# Designing a minibinder against an integron protein

Our target was a protein from Hyphomicrobiales, annotated as Integron.

Target sequence: MTVMGSMQVRKLSAVLTAIAVISAATTSWSQKPGRRPQVPVVIEADPDTDACGGNGVVEGLDPLGDGFLAVRSGPGPKHAEIDRLYNSEEVYFCTVMGKWFGVVYSNQRQHCNVTAPWISTQPYTWPCKSGWVHQKWVRLYAG

Starting binder sequence: QNEGLSKDEKMAAMIFLLLPDNGYTPEERERVYRHGERRAAKREPEKRREFLRLLEEVRREVEA

Folding the sequences together gives this model.
Amino acid sequence: MTVMGSMQVRKLSAVLTAIAVISAATTSWSQKPGRRPQVPVVIEADPDTDACGGNGVVEGLDPLGDGFLAVRSGPGPKHAEIDRLYNSEEVYFCTVMGKWFGVVYSNQRQHCNVTAPWISTQPYTWPCKSGWVHQKWVRLYAG
Amino acid sequence: QNEGLSKDEKMAAMIFLLLPDNGYTPEERERVYRHGERRAAKREPEKRREFLRLLEEVRREVEA
């Protein structure tokens, strides 16, 4: 049953295409090797909502498998892996493209400044890390 | 042209993607819907109605 494709998936596909185009125009974000995604996680300004609308936790990774969730440089399996997350690590859900979430996260429990509104739309670059994860291994954390 | 989803539409989309594939029980799905409703309550009335409509569509499609 793939009913989402008949109504909201159509809108989501359009946004994913537009975000990809915007991200391509800002590929200069790859200023250092490693930890920053080539396709930026863009935070949209909105006075009524937090910069990132929800948070989640990595769960369900097979302990007999690799045991990690790849954080990728862009929203797709062909983008380079730039980091790894493990069960119980937390992320903020900031945007979405296809089945890939643009997330913000920290290894050190520092404030990422995404639980309040931002006044301008811009890529996330500091102080926490950002990147793209597949939706399968994360769950919305209710608190 | 629908190339730009709003933040609310992206949030609804993320909920729709999470619930079918990630082993949520019916009780856990209800908790997620309640979470979405709590976030909608913080919005201006017009945007609140729009997000609740999106959330109801997600619920209908997920719960069949």

Every structure and every verdict on binding here was computed, and none was checked by experiment.

## The ends of the binder's helices

The first design carried two swaps in the binder, H35Y and K47E, and its predicted interaction with the target was greatly weakened. H35, in helix 2, had only grazed the target's G53, and K47, in helix 3, had grazed the target's D48. Afterwards the binder could not be placed reliably at all. A glutamate beside an aspartate might be repelled, and a tyrosine might crowd the backbone, but we could not separate the two. The starting binder remained our template, the best design so far.

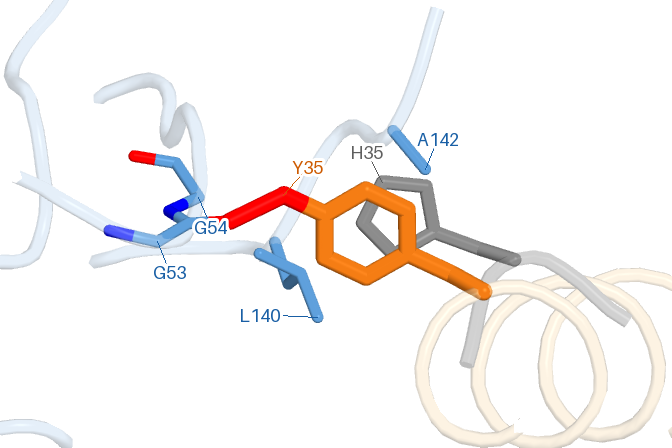
Binder swap H35Y near target G53, G54, L140 and A142, with the old side chain in gray, the new one in orange and target residues in blue. Only one of the repeated predictions is pictured each time, with dashes for its possible hydrogen bonds; the text goes by what most predictions agree on, which may be fewer bonds.

With A13L, in helix 1, the binder's modelled hold on the target was stronger. The alanine had hardly reached the target's L12 and V96, whereas the leucine rested against both. Presumably the longer side chain filled a gap and buried more hydrophobic surface. This design became the template.

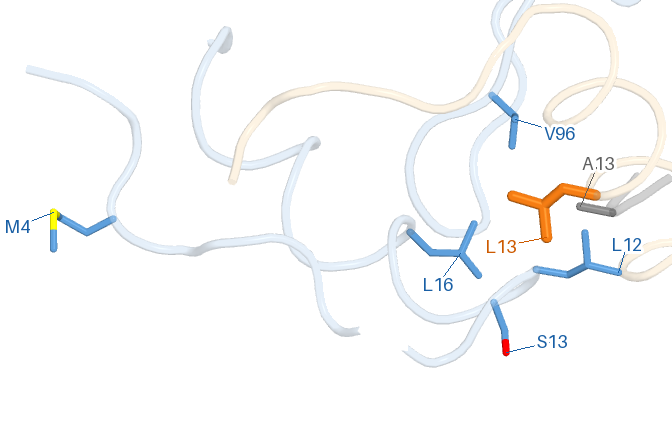
Binder swap A13L with target L12, V96 and their neighbours.

The next design combined Q1S, at the N-terminus, with E57N, in helix 3, and its predicted binding paralleled the template's. Neither position had a lasting contact with the target, before or after. Elsewhere, the binder's R39 traded a hydrogen bond to the target's T49 for a salt bridge with the target's D50, while the binder's K7 went from leaning on T49 to hydrogen bonding with it. We kept the template.

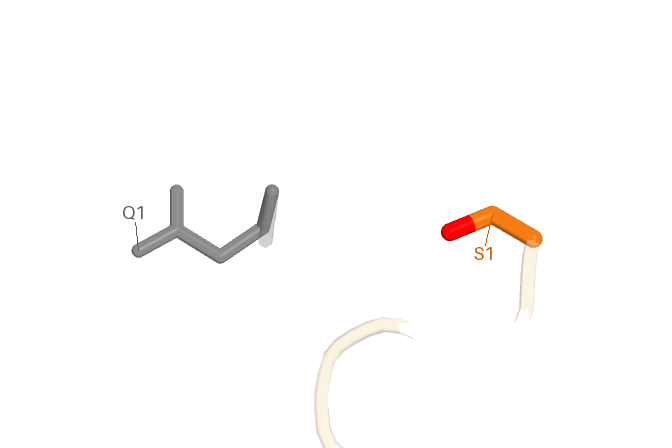
Binder swap Q1S, with the old binder laid onto the new pose and no target residue near enough to draw.

## Around the target's acidic loop

For K7E with R43E, the computed outcome was a large loss of engagement. The binder's K7, in helix 1, had hydrogen bonded to the backbone of the target's E44, D50 and A51. Its R43, in the loop after helix 2, had formed a salt bridge with the target's D46 and lain against D48 and T49. With glutamates at both positions, no dependable pose emerged. Repulsion from this acidic loop was the likely cause, though we could not divide the blame, and neither swap went forward.

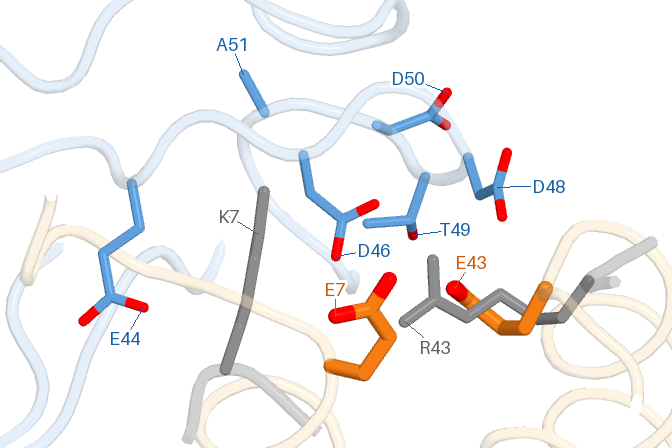
Binder swaps K7E and R43E, laid onto the earlier design's pose, with target E44, D46, D48, T49, D50 and A51.

## The margins of the interface

In the design with P20K and V58I, the predicted interaction was strengthened. Position 20, in helix 1, had no steady target contact as either residue, and position 58, in helix 3, gave up a faint touch on the target's L12. But the pose shifted. The binder's L17 now lay against the target's Q135, and the binder's N22 gained a hydrogen bond to that residue, while the binder's K7 and R39 lost some contacts with the acidic loop.

Proline lacks the backbone NH that a helix uses for hydrogen bonding, so replacing it may have let helix 1 settle differently. Still, neither swap was tried alone. Both joined A13L in the new template.

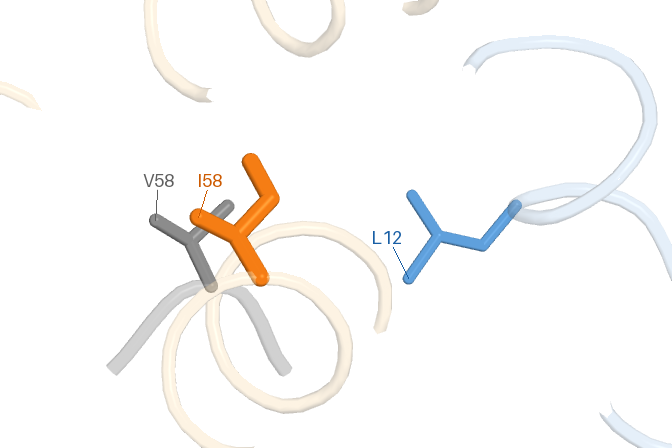
Binder swap V58I with target L12.

With L54F, also in helix 3, the expected hold was weaker. Neither side chain engaged the target, yet the pose moved. The binder's L17, H35 and R39 lost their contacts with the target's Q135, G53 and T49, respectively. Perhaps the bulky ring disturbed how the binder's own helices fitted together. We stayed with leucine.

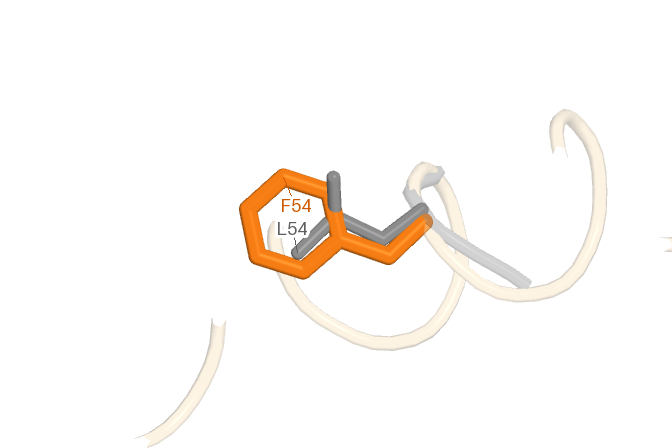
Binder swap L54F, with the old binder laid onto the new pose and no target residue within drawing range.

## Beside the target's C-terminal strand

The E28W design, altered in helix 2, fell far below the template in predicted binding. The glutamate had formed a salt bridge with the target's R139. Tryptophan lay against the target's R139 and L140, but offered no charge to pair. The binder's N22 also lost its hydrogen bonds to the target's Q135, and the binder's D8 came close to the like-charged D46 of the target. Surface contact alone apparently could not replace the polar interaction, and the swap was dropped.

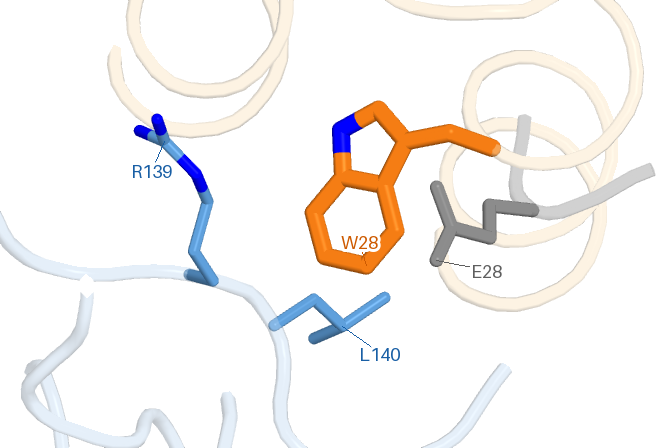
Binder swap E28W with target R139 and L140.

For E28T with E57N, the modelled result was a large loss as well. The short threonine gave up the salt bridge and only brushed the target's A142, while position 57 still had no steady contact. The pose shifted, the binder's N22 lost its contacts with the target's Q135 and K136, and the binder's D8 again approached the target's D46. E57N had appeared harmless on an earlier template, so suspicion fell on E28T, without proof. The template stood.

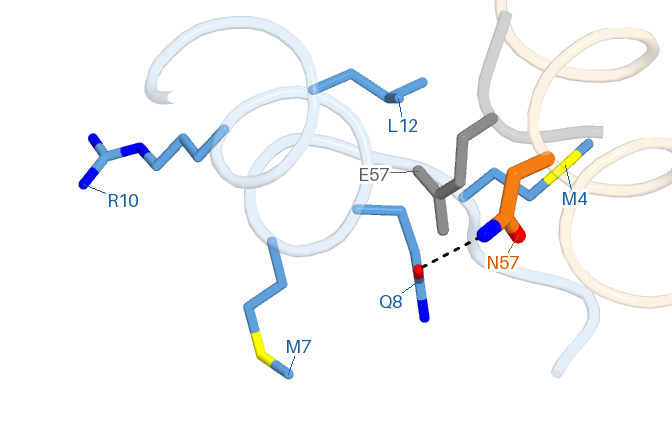
Binder swap E57N with target M4, M7, Q8, R10 and L12.

## The hydrophobic patch and its rim

With L18I in helix 1 and R39Y in helix 2, the predicted interaction was preserved. L18 had nestled against the target's F93, F101 and V138. Isoleucine kept both aromatic partners and exchanged V138 for L140. Tyrosine leaned on the target's T49 just as arginine had, and the binder's K42 picked up a salt bridge with the target's D50. These looked like even trades, and we adopted neither.

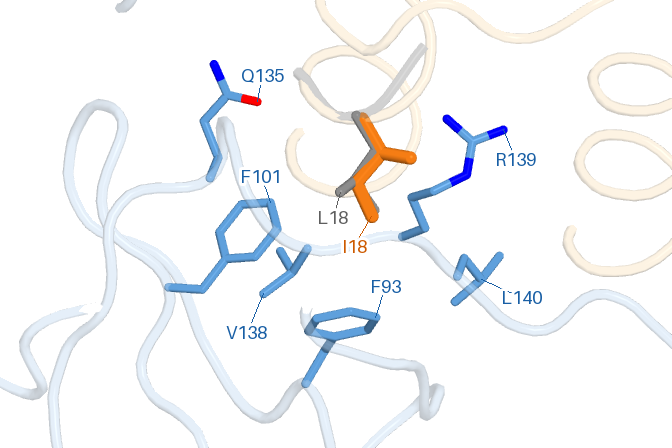
Binder swap L18I with target F93, F101, V138, L140 and nearby residues.

In the N2A design, the computed hold was unchanged. Both residues, in the binder's N-terminal loop, just skimmed the target's V96 and M97. The binder's H35 and R39 let go of the target's G53 and T49 at no evident cost, which suggested that those losses alone had not explained the L54F result. The template was retained.

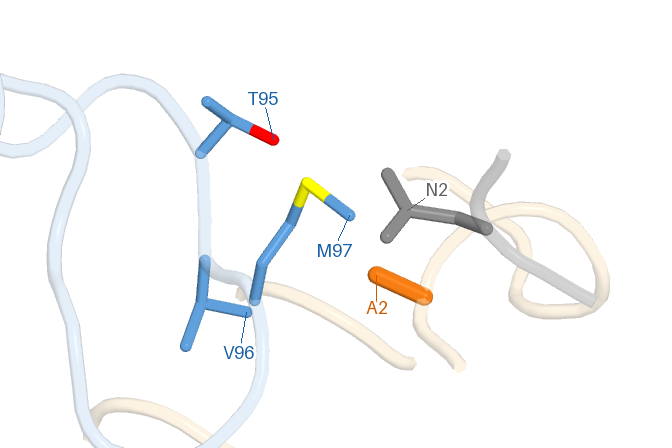
Binder swap N2A with target T95, V96 and M97.

The design pairing L5K, in that same loop, with E57Y underperformed the template in predicted binding. Neither position held a steady target contact before or after. The pose shifted, those H35 and R39 contacts went again, and the binder's R43 lost its salt bridge to the target's D48. That salt bridge may have mattered, but the contacts did not reveal which swap was responsible. We discarded both.

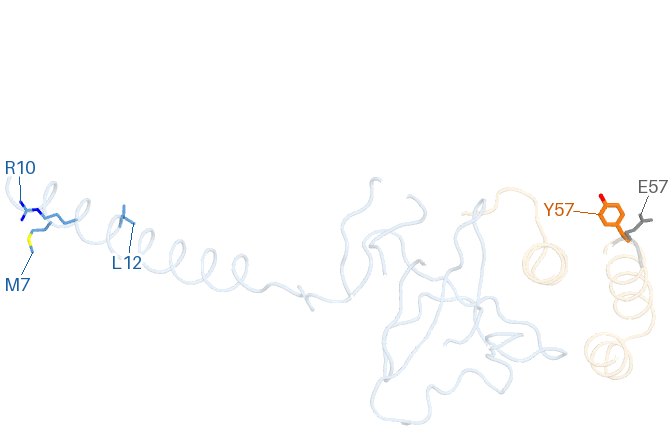
Binder swap E57Y with target M7, R10 and L12.

## The binder's loops and the face of helix 1

For Q1I with N22H, the predicted outcome was no real change in engagement. Position 1 merely lost a glancing touch on the target's M97. N22, in the loop after helix 1, had hydrogen bonded to the target's Q135, to the backbone of Q135 and V138 and, through its own backbone, to R139. Histidine lost the bonds to R139 and the Q135 side chain, but kept those to the target's backbone and added one at K136. Another hydrogen bond donor could seemingly do the job, though the template stayed as it was.

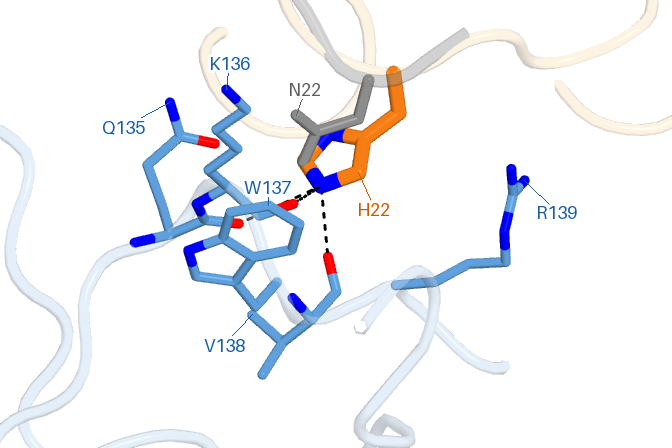
Binder swap N22H with target Q135, K136, W137, V138 and R139.

With L18V and E28Y together, the modelled interaction was maintained. The smaller valine reached only the target's F101. Tyrosine lost the salt bridge, but lay along the target's R139 and hydrogen bonded to the backbone of L140. That bond, which neither tryptophan nor threonine had made, may have compensated. The binder's N22 again lost its bonds to the target's Q135, this time gaining contacts with the K136 backbone and R139. Neither swap was carried forward.

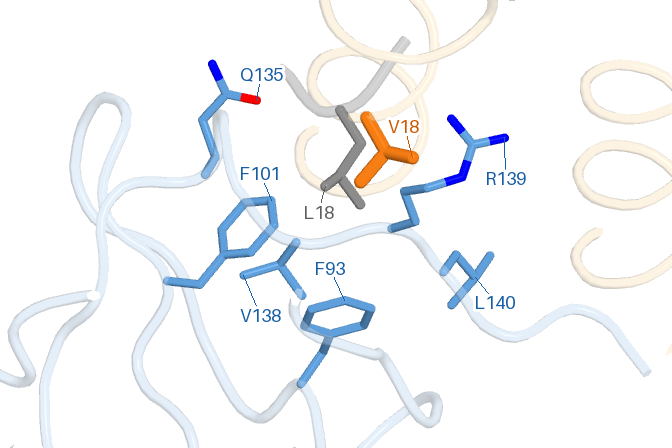
Binder swap L18V with target F93, F101, V138, L140 and their surroundings.

With M14W, in the middle of helix 1, the predicted hold was much weaker. Methionine had fitted among the target's F93, T95, V96 and F101. Tryptophan kept the phenylalanines but left T95 and V96, reaching instead toward the target's G53, G54 and L140. It touched more of the target and fared worse, probably because a rigid ring could not follow the surface as a flexible chain had. We kept methionine.

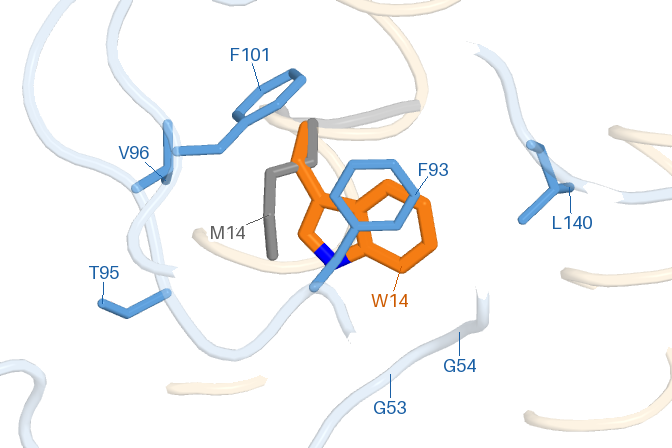
Binder swap M14W with target G53, G54, F93, T95, V96, F101 and L140.

The design with N2K and L5I matched the template in expected binding. Position 2 lost its slight touch on the target's V96 and M97, and position 5 remained without a steady partner. With so little changed at the interface, an even result was unsurprising, and the template remained.

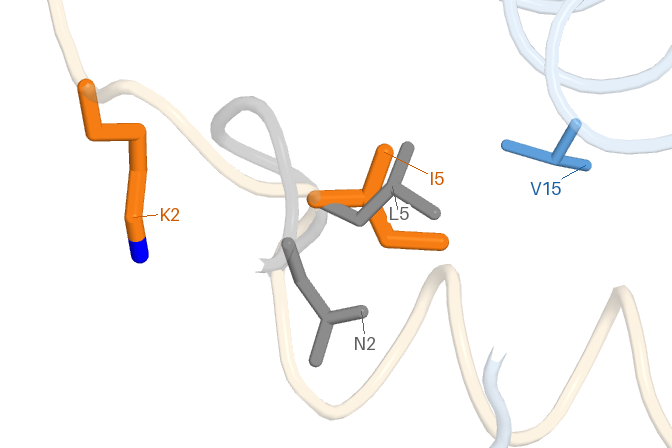
Binder swaps N2K and L5I near target V15, with the old binder laid onto the new pose.

For L18I alone, the computed effect on engagement was neutral. Isoleucine lost the target's V138 but held on to F93 and F101, and the binder's N22 gained a hydrogen bond to the backbone of the target's K136. Position 18 seemed tolerant of branched aliphatic side chains, with no reason to replace leucine.

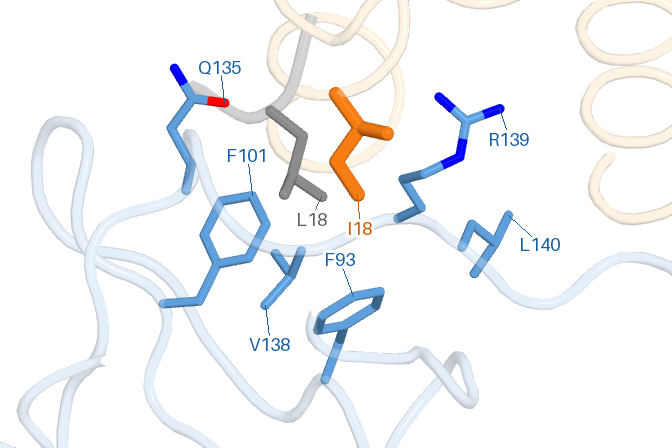
Binder swap L18I on its own, with target F93, F101, V138 and adjacent residues.

In the L5E design, the predicted interaction was weakened. Neither residue contacted the target steadily, but the binder's D8 drew near the target's D46, and the binder's H35 lost its bond to the backbone of the target's G53. The contacts gave no firm explanation. Since the L5K design had also slipped and the L5I design had not, charge here may have been unwelcome. The swap was set aside.

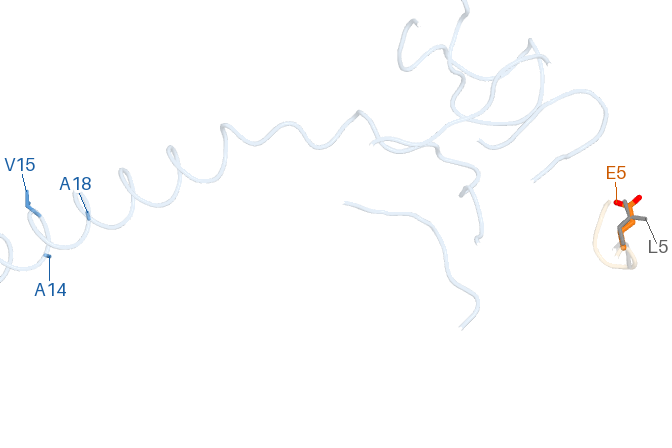
Binder swap L5E with target A14, V15 and A18.

With L5M and M14W combined, the modelled hold was far weaker. The new methionine reached the target's V15, but tryptophan again abandoned the target's T95 and V96. The pose shifted, and the binder's L18 and N22 lost contacts with the target's V138, Q135 and K136. M14W alone had already caused a large drop, and L5M did not rescue it. The template was unchanged.

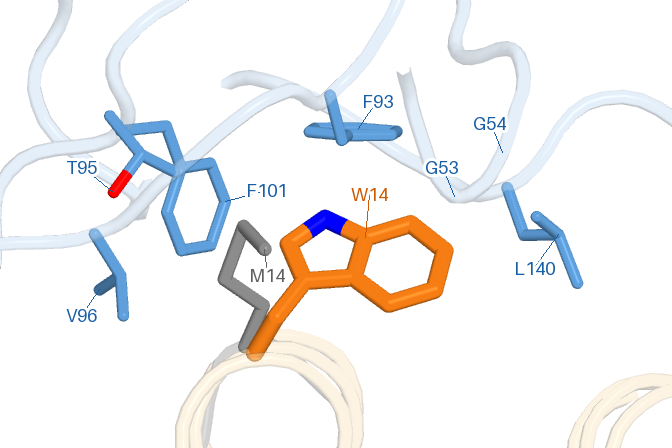
Binder swap M14W with target G54, F93, T95, V96, F101, L140 and neighbouring G53.

## The interface as a whole

The best design carried A13L, P20K and V58I. Its predicted binding was far better than the starting binder's, and its interface was modelled with confidence.

Final binder sequence: QNEGLSKDEKMALMIFLLLKDNGYTPEERERVYRHGERRAAKREPEKRREFLRLLEEIRREVEA

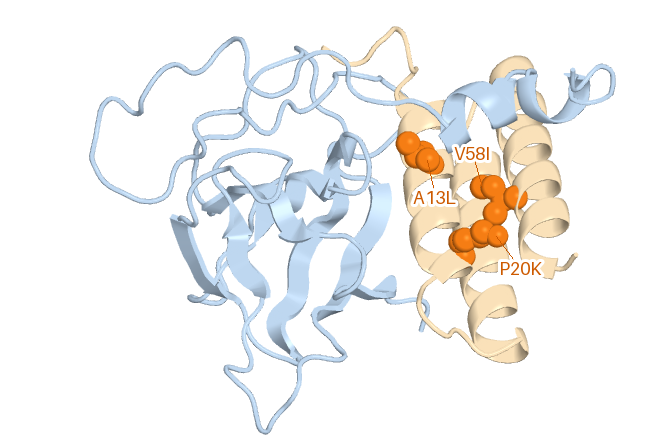
The whole final complex, with the target in pale blue, the binder in pale orange and side chains that differ from the start as orange spheres.

So what did this target want? The predictions favored a well-fitted hydrophobic face on helix 1, covering the target's F93, V96 and F101. That meant leucine over alanine at binder position 13, flexible methionine at 14 and a branched aliphatic residue at 18. The binder's M11, L17 and V32 added contact, although they were never varied.

Around that patch, the models favored polar anchors. The binder's K7, K10 and R43 offered positive charge to the target's acidic loop. Asparagine or histidine at binder position 22 bonded to the target's backbone from Q135 to V138, and the binder's Y24 bonded to that of L140. Position 28 appeared to need a polar link, either glutamate pairing with the target's R139 or, as seen alongside L18V, tyrosine bonding to the L140 backbone.

The predictions argued against acidic residues facing the acidic loop, tryptophan at binder position 14 or 28, phenylalanine at 54 and, more tentatively, threonine at 28 or a charge at 5. Binder positions 1 and 2 mattered little, but other residues outside the interface were not free to vary: P20K and V58I were favored as a pair, though neither held a steady contact with the target.